The target was a competence protein from Pontibacillus.

Target sequence: MNKNNEILTLEKDIVTPSTMVLAPYHHEWYQATIIDRYAGEIYSEETTSKIIESSCLHWSSAPEGIRRAMRFQLGFHKKSPLAIQPELDLFGFPTISPEQFGCYWIFPRHVWKKGGDKNRSYIIFRNQVRMEFPISYYVLNKQYQRTCEIYFKYKMAIAEQ

Starting nanobody (VHH) binder, numbered sequentially along the chain: QVQLVESGGGLVQAGGSLRLSCAASGRISSLGVIGWFRQAQGKEREFVATISWGLAVEYYTNSVKGRFTISRDDATNTVYLQMNSLKPEDTAIYYCAALLPTRRLYVYNPDSYDYWGQGTQVTVSS

Here is the predicted structure of the unmutated complex.
Amino acid sequence: MNKNNEILTLEKDIVTPSTMVLAPYHHEWYQATIIDRYAGEIYSEETTSKIIESSCLHWSSAPEGIRRAMRFQLGFHKKSPLAIQPELDLFGFPTISPEQFGCYWIFPRHVWKKGGDKNRSYIIFRNQVRMEFPISYYVLNKQYQRTCEIYFKYKMAIAEQ
Amino acid sequence: QVQLVESGGGLVQAGGSLRLSCAASGRISSLGVIGWFRQAQGKEREFVATISWGLAVEYYTNSVKGRFTISRDDATNTVYLQMNSLKPEDTAIYYCAALLPTRRLYVYNPDSYDYWGQGTQVTVSS
Repeated sequence: MNKNNEILTLEKDIVTPSTMVLAPYHHEWYQATIIDRYAGEIYSEETTSKIIESSCLHWSSAPEGIRRAMRFQLGFHKKSPLAIQPELDLFGFPTISPEQFGCYWIFPRHVWKKGGDKNRSYIIFRNQVRMEFPISYYVLNKQYQRTCEIYFKYKMAIAEQ
Repeated sequence: QVQLVESGGGLVQAGGSLRLSCAASGRISSLGVIGWFRQAQGKEREFVATISWGLAVEYYTNSVKGRFTISRDDATNTVYLQMNSLKPEDTAIYYCAALLPTRRLYVYNPDSYDYWGQGTQVTVSS
């Protein structure tokens, strides 16, 4: 974690290993909220999609960051989970297509419990933060499982090297 | 520009329940979070629970886990703290507080909150 220097050099809001949720936010000039394990809510004038793109570019070398930002854009239709920085366990999934304003990003490493029904879902995070989402539990759980599969495959590929 | 009025405090035996209410009025559409802090005699004000005004998210301190529930009623602009399985160490003045959205909301830090109610006493006897 680059505590002292990255805060001074950052021009845009990004997700970090302590980010639990990146949420859309309807406000006069804020468009997103980063829900952080330690800070709580961090408001941003950038869209959630722009924050994800910036995060891909921030956490990796320029060639790798560009490839991850491109993978994010190519996965819009499929609601693809994203490995923003695998070495920091920074994996996330969208709740709906990321091009849509109402898309949330959820970061599985912080998830303790989840549940819901056909209309709504919830997560209780490891720090006792509870949040509800306007998607069915089926969709939430499917996206969670897809992300865990990608995480597992990445970690198994590293272990075999 | 935001007024917060607490009610529902009182005396209760250990193991009992109380429900605190915080009625919010004024320019409440601009609030970020609203929640509860408490201050025991001789101690600093400490975070209890907060609910986001614009999102469906709730924050709790560890010592109230599973016992306290924060909720809101948008029709009346009222936030509730349901306190179950009360213990003598829960005895305190409970304050409702609200935080305006800024670039960063430090929901756990009382120094960050912009508006405060006058408090309601909760006393839990053994």

Every structure described here, and every gain, loss or lack of effect, was computed rather than measured.

## A56->Y/V57->M

The CDR2 substitutions A56->Y/V57->M were predicted to destabilize the complex severely. In the starting binder, A56 formed a backbone hydrogen bond with target E132, and V57 lay against target M131. The variant could not be placed reliably. Larger side chains may have crowded this strand, but neither substitution could be blamed individually. The starting design remained the baseline.

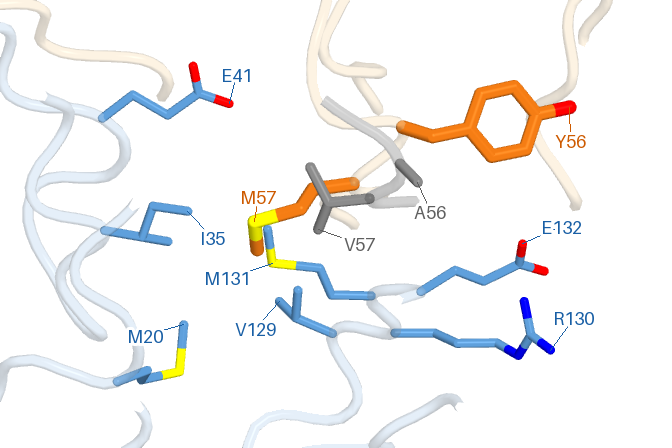
Binder A56->Y/V57->M near target M131 and E132, with old side chains in gray, new ones in orange and target residues in blue. Dashes in these pictures mark polar contacts in a single prediction; only those that persist from model to model count as bonds in the text.

## G32->R/R103->T

Combining G32->R in CDR1 with R103->T in CDR3 was predicted to destabilize the complex greatly. Binder G32 had only grazed target Y43, while R103 made a salt bridge with target D13 and a backbone hydrogen bond with Y43. No dependable binding mode emerged to separate the effects of added bulk and lost charge pairing, and the pair was discarded.

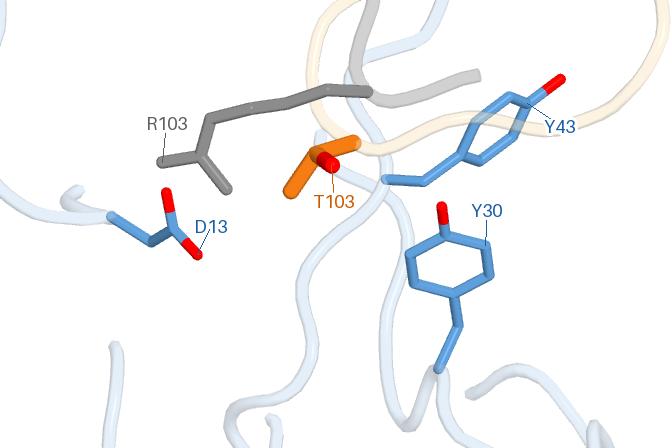
Binder R103->T with target D13, Y30 and Y43.

## Y108->L

Y108->L, in CDR3, was predicted to destabilize the complex sharply and was not kept. The tyrosine had only brushed target R37, Y38, N127 and V129, yet the leucine variant had no reliable placement. Such light contacts did not explain the loss, although the ring may have supported the loop's shape.

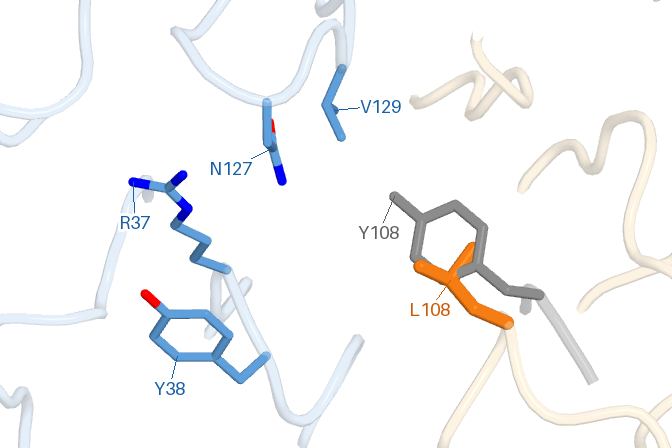
Binder Y108->L with target R37, Y38, N127 and V129.

## L105->I

The CDR3 substitution L105->I left predicted stability essentially unchanged. Isoleucine preserved leucine's backbone hydrogen bond with target E41 and its packing against target Y43, but no longer packed against E41. Elsewhere, binder P101 reached target Y30 and framework K65 bonded to the backbone of target N127. These gains may have offset the lost contacts of binder E58 and K65 with target R130 and W112, respectively. The baseline stood.

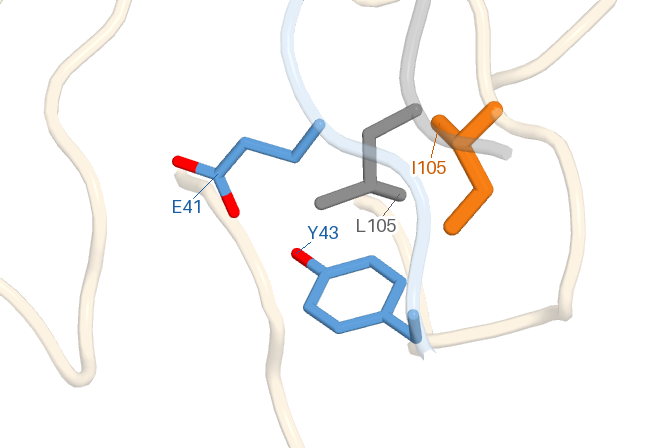
Binder L105->I with target E41 and Y43.

## Y59->K/P101->D

A large destabilization of the complex was predicted for Y59->K/P101->D. In CDR2, Y59 had hydrogen-bonded to target E41 and rested against E41 and V129; in CDR3, P101 lay against target Y43. Both rings gave way to charged side chains, plausibly less suited to close packing. The variant's position on the target was uncertain, and it was dropped with the individual effects unresolved.

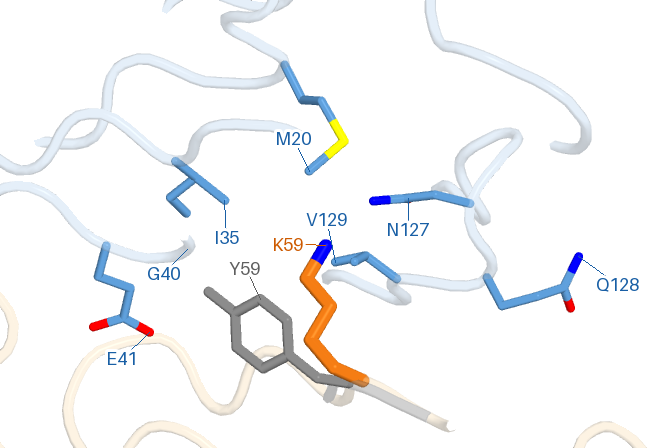
Binder Y59->K near target E41 and V129, with the variant superimposed on the earlier design's pose.

## R103->S

R103->S was predicted to be roughly neutral for the complex. Serine lost the salt bridge with target D13 and the backbone bond with target Y43, only skimming Y30, I42 and Y43. The salt bridge between binder E58 and target R130 also disappeared. Both ion pairs thus seemed dispensable, perhaps because water competes for surface charges. Arginine was retained.

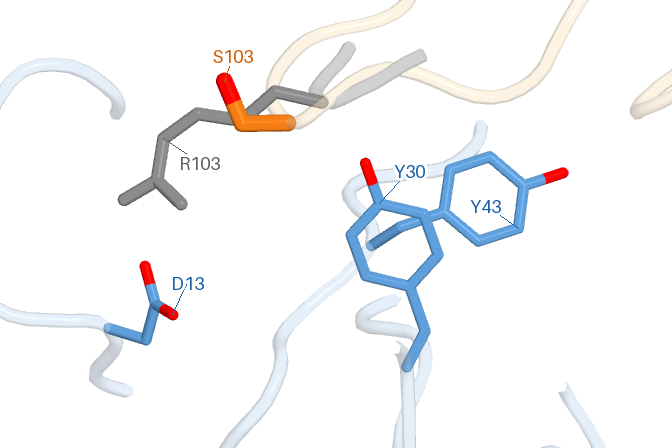
Binder R103->S with target D13, Y30 and Y43.

## R104->L/Y108->R

The CDR3 pair R104->L/Y108->R was predicted to destabilize the complex markedly and was set aside. Binder R104 had lain against target I42, and Y108 had lightly touched the region around target Y38. The variant yielded no trustworthy arrangement. Losing the tyrosine could have sufficed, as with Y108->L, so the effect of R104->L remained unknown.

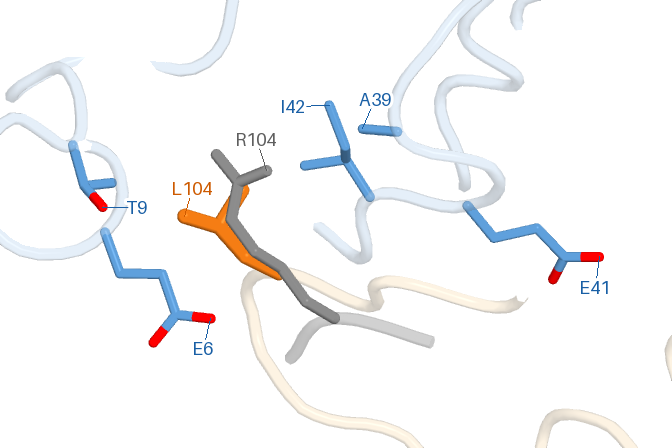
Binder R104->L near target A39, E41 and I42.

## G32->V/Y106->F

With G32->V/Y106->F, the predicted complex was strongly destabilized. The substitutions added bulk to CDR1 near target Y43 and removed the hydroxyl from a CDR3 ring that rested on target A39. The variant could not be positioned with confidence and was rejected. Both variants replacing binder G32 had fared badly, suggesting a need for glycine, though neither isolated it.

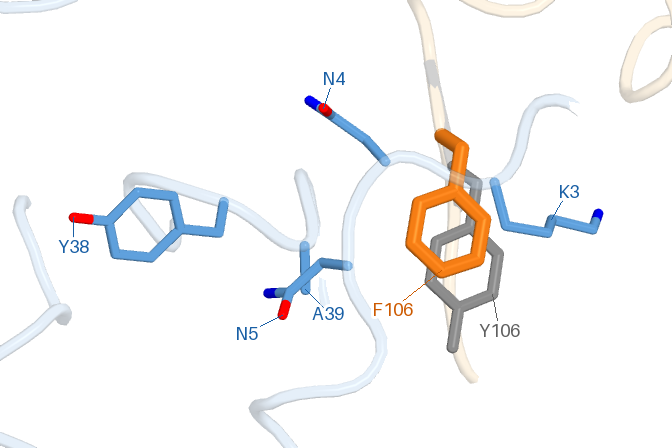
Binder Y106->F near target Y38 and A39.

## R103->I

R103->I was predicted to destabilize the complex and was not adopted. Isoleucine kept the backbone bond with target Y43 but lost the D13 salt bridge. Binder V57 and R104 gained contacts with target I35 and L10, respectively, while binder A56 lost its backbone bond with target E132. Since serine had been tolerated, lost charge was an insufficient explanation; the branched side chain may instead have shifted the binder.

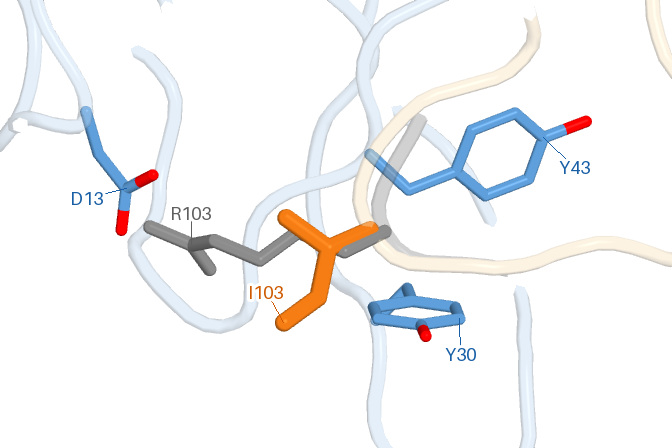
Binder R103->I with target D13, Y30 and Y43.

## L55->K

Destabilization was the predicted result of L55->K in CDR2. Leucine had nestled against target A23, Y25 and T33, whereas lysine made no persistent contact. The hydrogen bond from binder S52 to target E41 also vanished, as did the packing of binder V107 against target G40. This largely nonpolar patch appeared to suit a hydrophobic side chain, and leucine stayed.

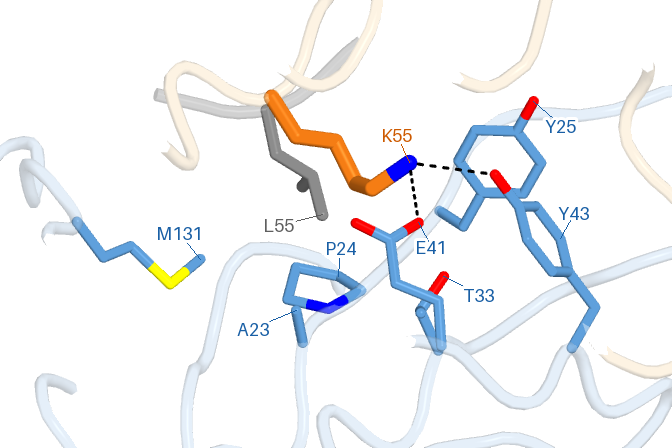
Binder L55->K near target A23, Y25 and T33.

## L105->S

L105->S was predicted to stabilize the complex. Serine still lay against target Y43, although leucine's packing and backbone bond with target E41 were lost, as were the E58 salt bridge to target R130 and the K65 contact with target W112. In exchange, binder V107 formed a backbone hydrogen bond with target A39, and P101 reached target Y30. A side chain smaller than leucine or isoleucine may have let CDR3 settle against the target strand. This variant became the baseline.

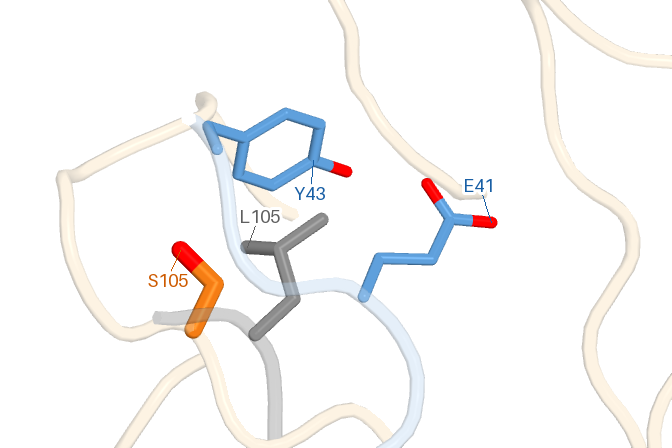
Binder L105->S with target E41 and Y43.

## L99->G

Little change in stability was predicted for the CDR3 substitution L99->G. Leucine had scarcely reached target Y43, and glycine had no lasting target contact, while binder S105 gained a backbone bond with target E41. The leucine apparently contributed little, and the baseline was unchanged.

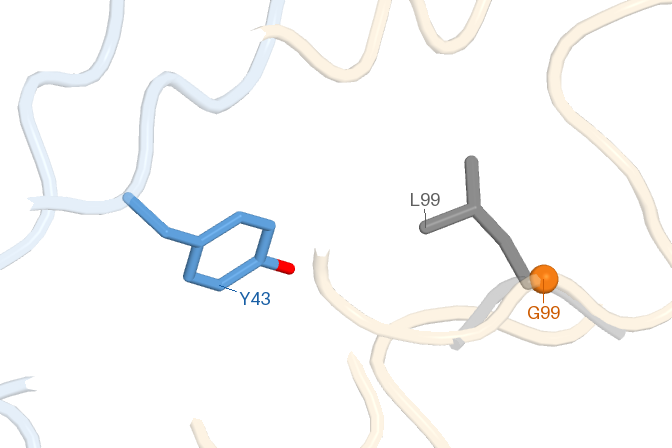
Binder L99->G with target Y43.

## L99->F

At the same position, L99->F was predicted to stabilize the complex. Phenylalanine turned the marginal contact with target Y43 into firm packing. Its broad aromatic ring probably covered a surface that neither leucine nor glycine could engage well. F99 joined S105 in the baseline.

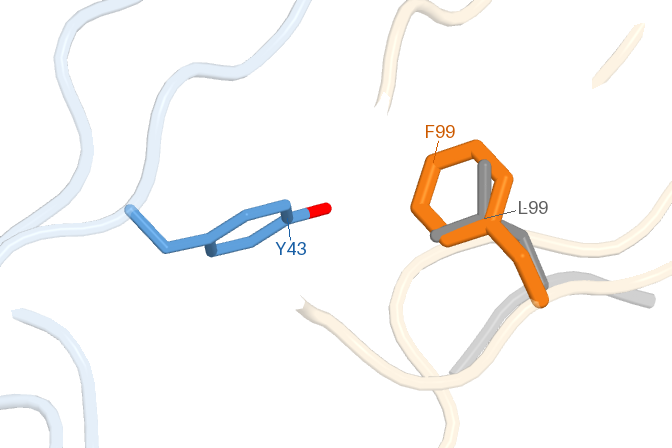
Binder L99->F with target Y43.

## A56->P/Y106->N

The prediction for A56->P/Y106->N was a further stabilization of the complex. Proline maintained alanine's packing and backbone bond with target E132, presumably through its carbonyl, and asparagine rested against target A39 as tyrosine had. The unchanged contacts did not account for the gain. Proline may have stiffened CDR2, but neither substitution was tested alone. Both were carried forward.

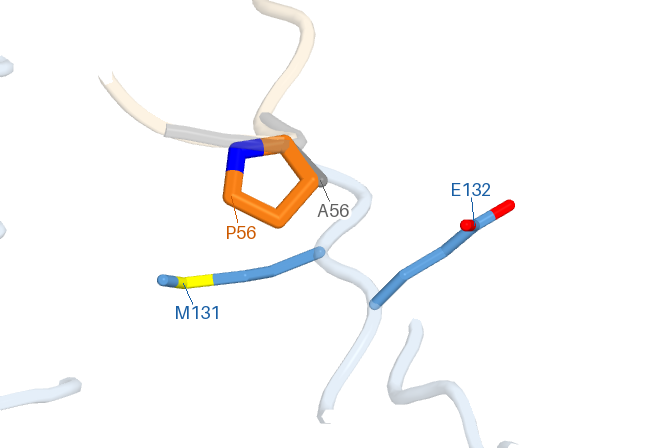
Binder A56->P with target M131 and E132.

## S105->L

The reversion S105->L was predicted to destabilize the complex substantially. Serine had packed against target Y43, whereas the restored leucine only grazed A39, E41 and Y43 and did not recover its original backbone bond. This suggested that the remodelled interface accommodated bulk here poorly. Serine was kept.

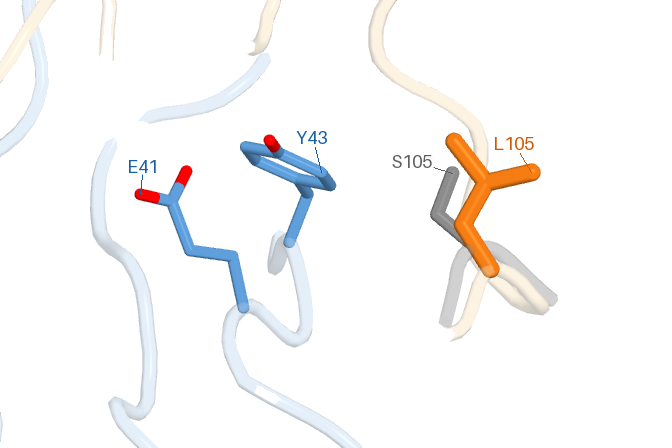
Binder S105->L with target E41 and Y43.

## P101->F

P101->F was predicted to destabilize the complex heavily. Phenylalanine retained proline's contacts with target Y30 and Y43 and added H27, and binder V33 reached target E41. However, binder S105 no longer packed against Y43. Extra bulk, or the loss of proline's backbone constraint, may have distorted CDR3 enough to outweigh the new contacts. The baseline kept P101.

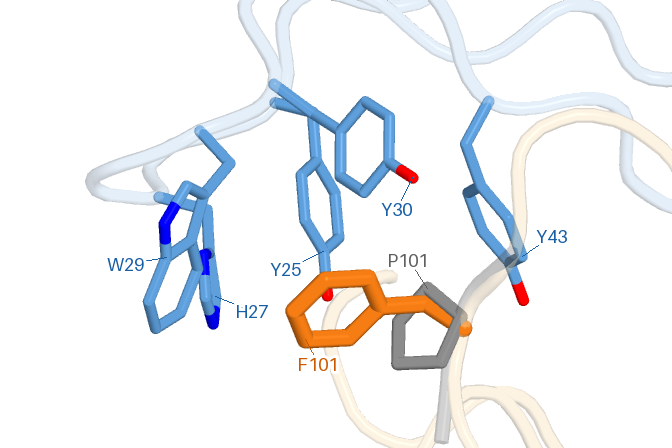
Binder P101->F near target H27, Y30 and Y43.

## The final design and the target's preferences

The best design carried A56->P/L99->F/L105->S/Y106->N. Its interface was modelled with confidence, and the complex was predicted to be far more stable than the starting one.

Final binder sequence: QVQLVESGGGLVQAGGSLRLSCAASGRISSLGVIGWFRQAQGKEREFVATISWGLPVEYYTNSVKGRFTISRDDATNTVYLQMNSLKPEDTAIYYCAAFLPTRRSNVYNPDSYDYWGQGTQVTVSS

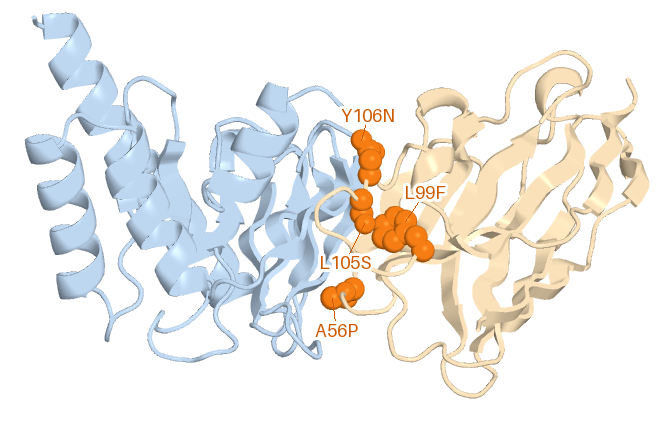
The whole final complex, with the target in pale blue, the binder in pale orange and side chains differing from the start as orange spheres.

The predictions favored a binder that engaged two stretches of target strand through backbone hydrogen bonds. In CDR2, P56 and E58 bonded to target E132 and R130, with V57 against M131; in CDR3, V107 bonded to target A39. Hydrophobic L55 covered target A23, Y25 and T33, while the hydroxyl-bearing S52 and Y59 hydrogen-bonded to target E41.

Around target Y43, the predictions favored an aromatic ring at binder position 99, compact proline at 101 and small serine at 105. Tyrosine was preferred at binder position 108, where it ultimately packed against target Y38 and A39, whereas position 106 did not require a ring. The salt bridge from binder R103 to target D13 persisted but appeared optional.

The changes to avoid, by prediction, were lysine at binder position 55, phenylalanine at 101, isoleucine at 103, leucine at 105 and loss of Y108. Replacing G32 or Y59, or enlarging positions 56 and 57, was also suspect, though the evidence came only from paired substitutions.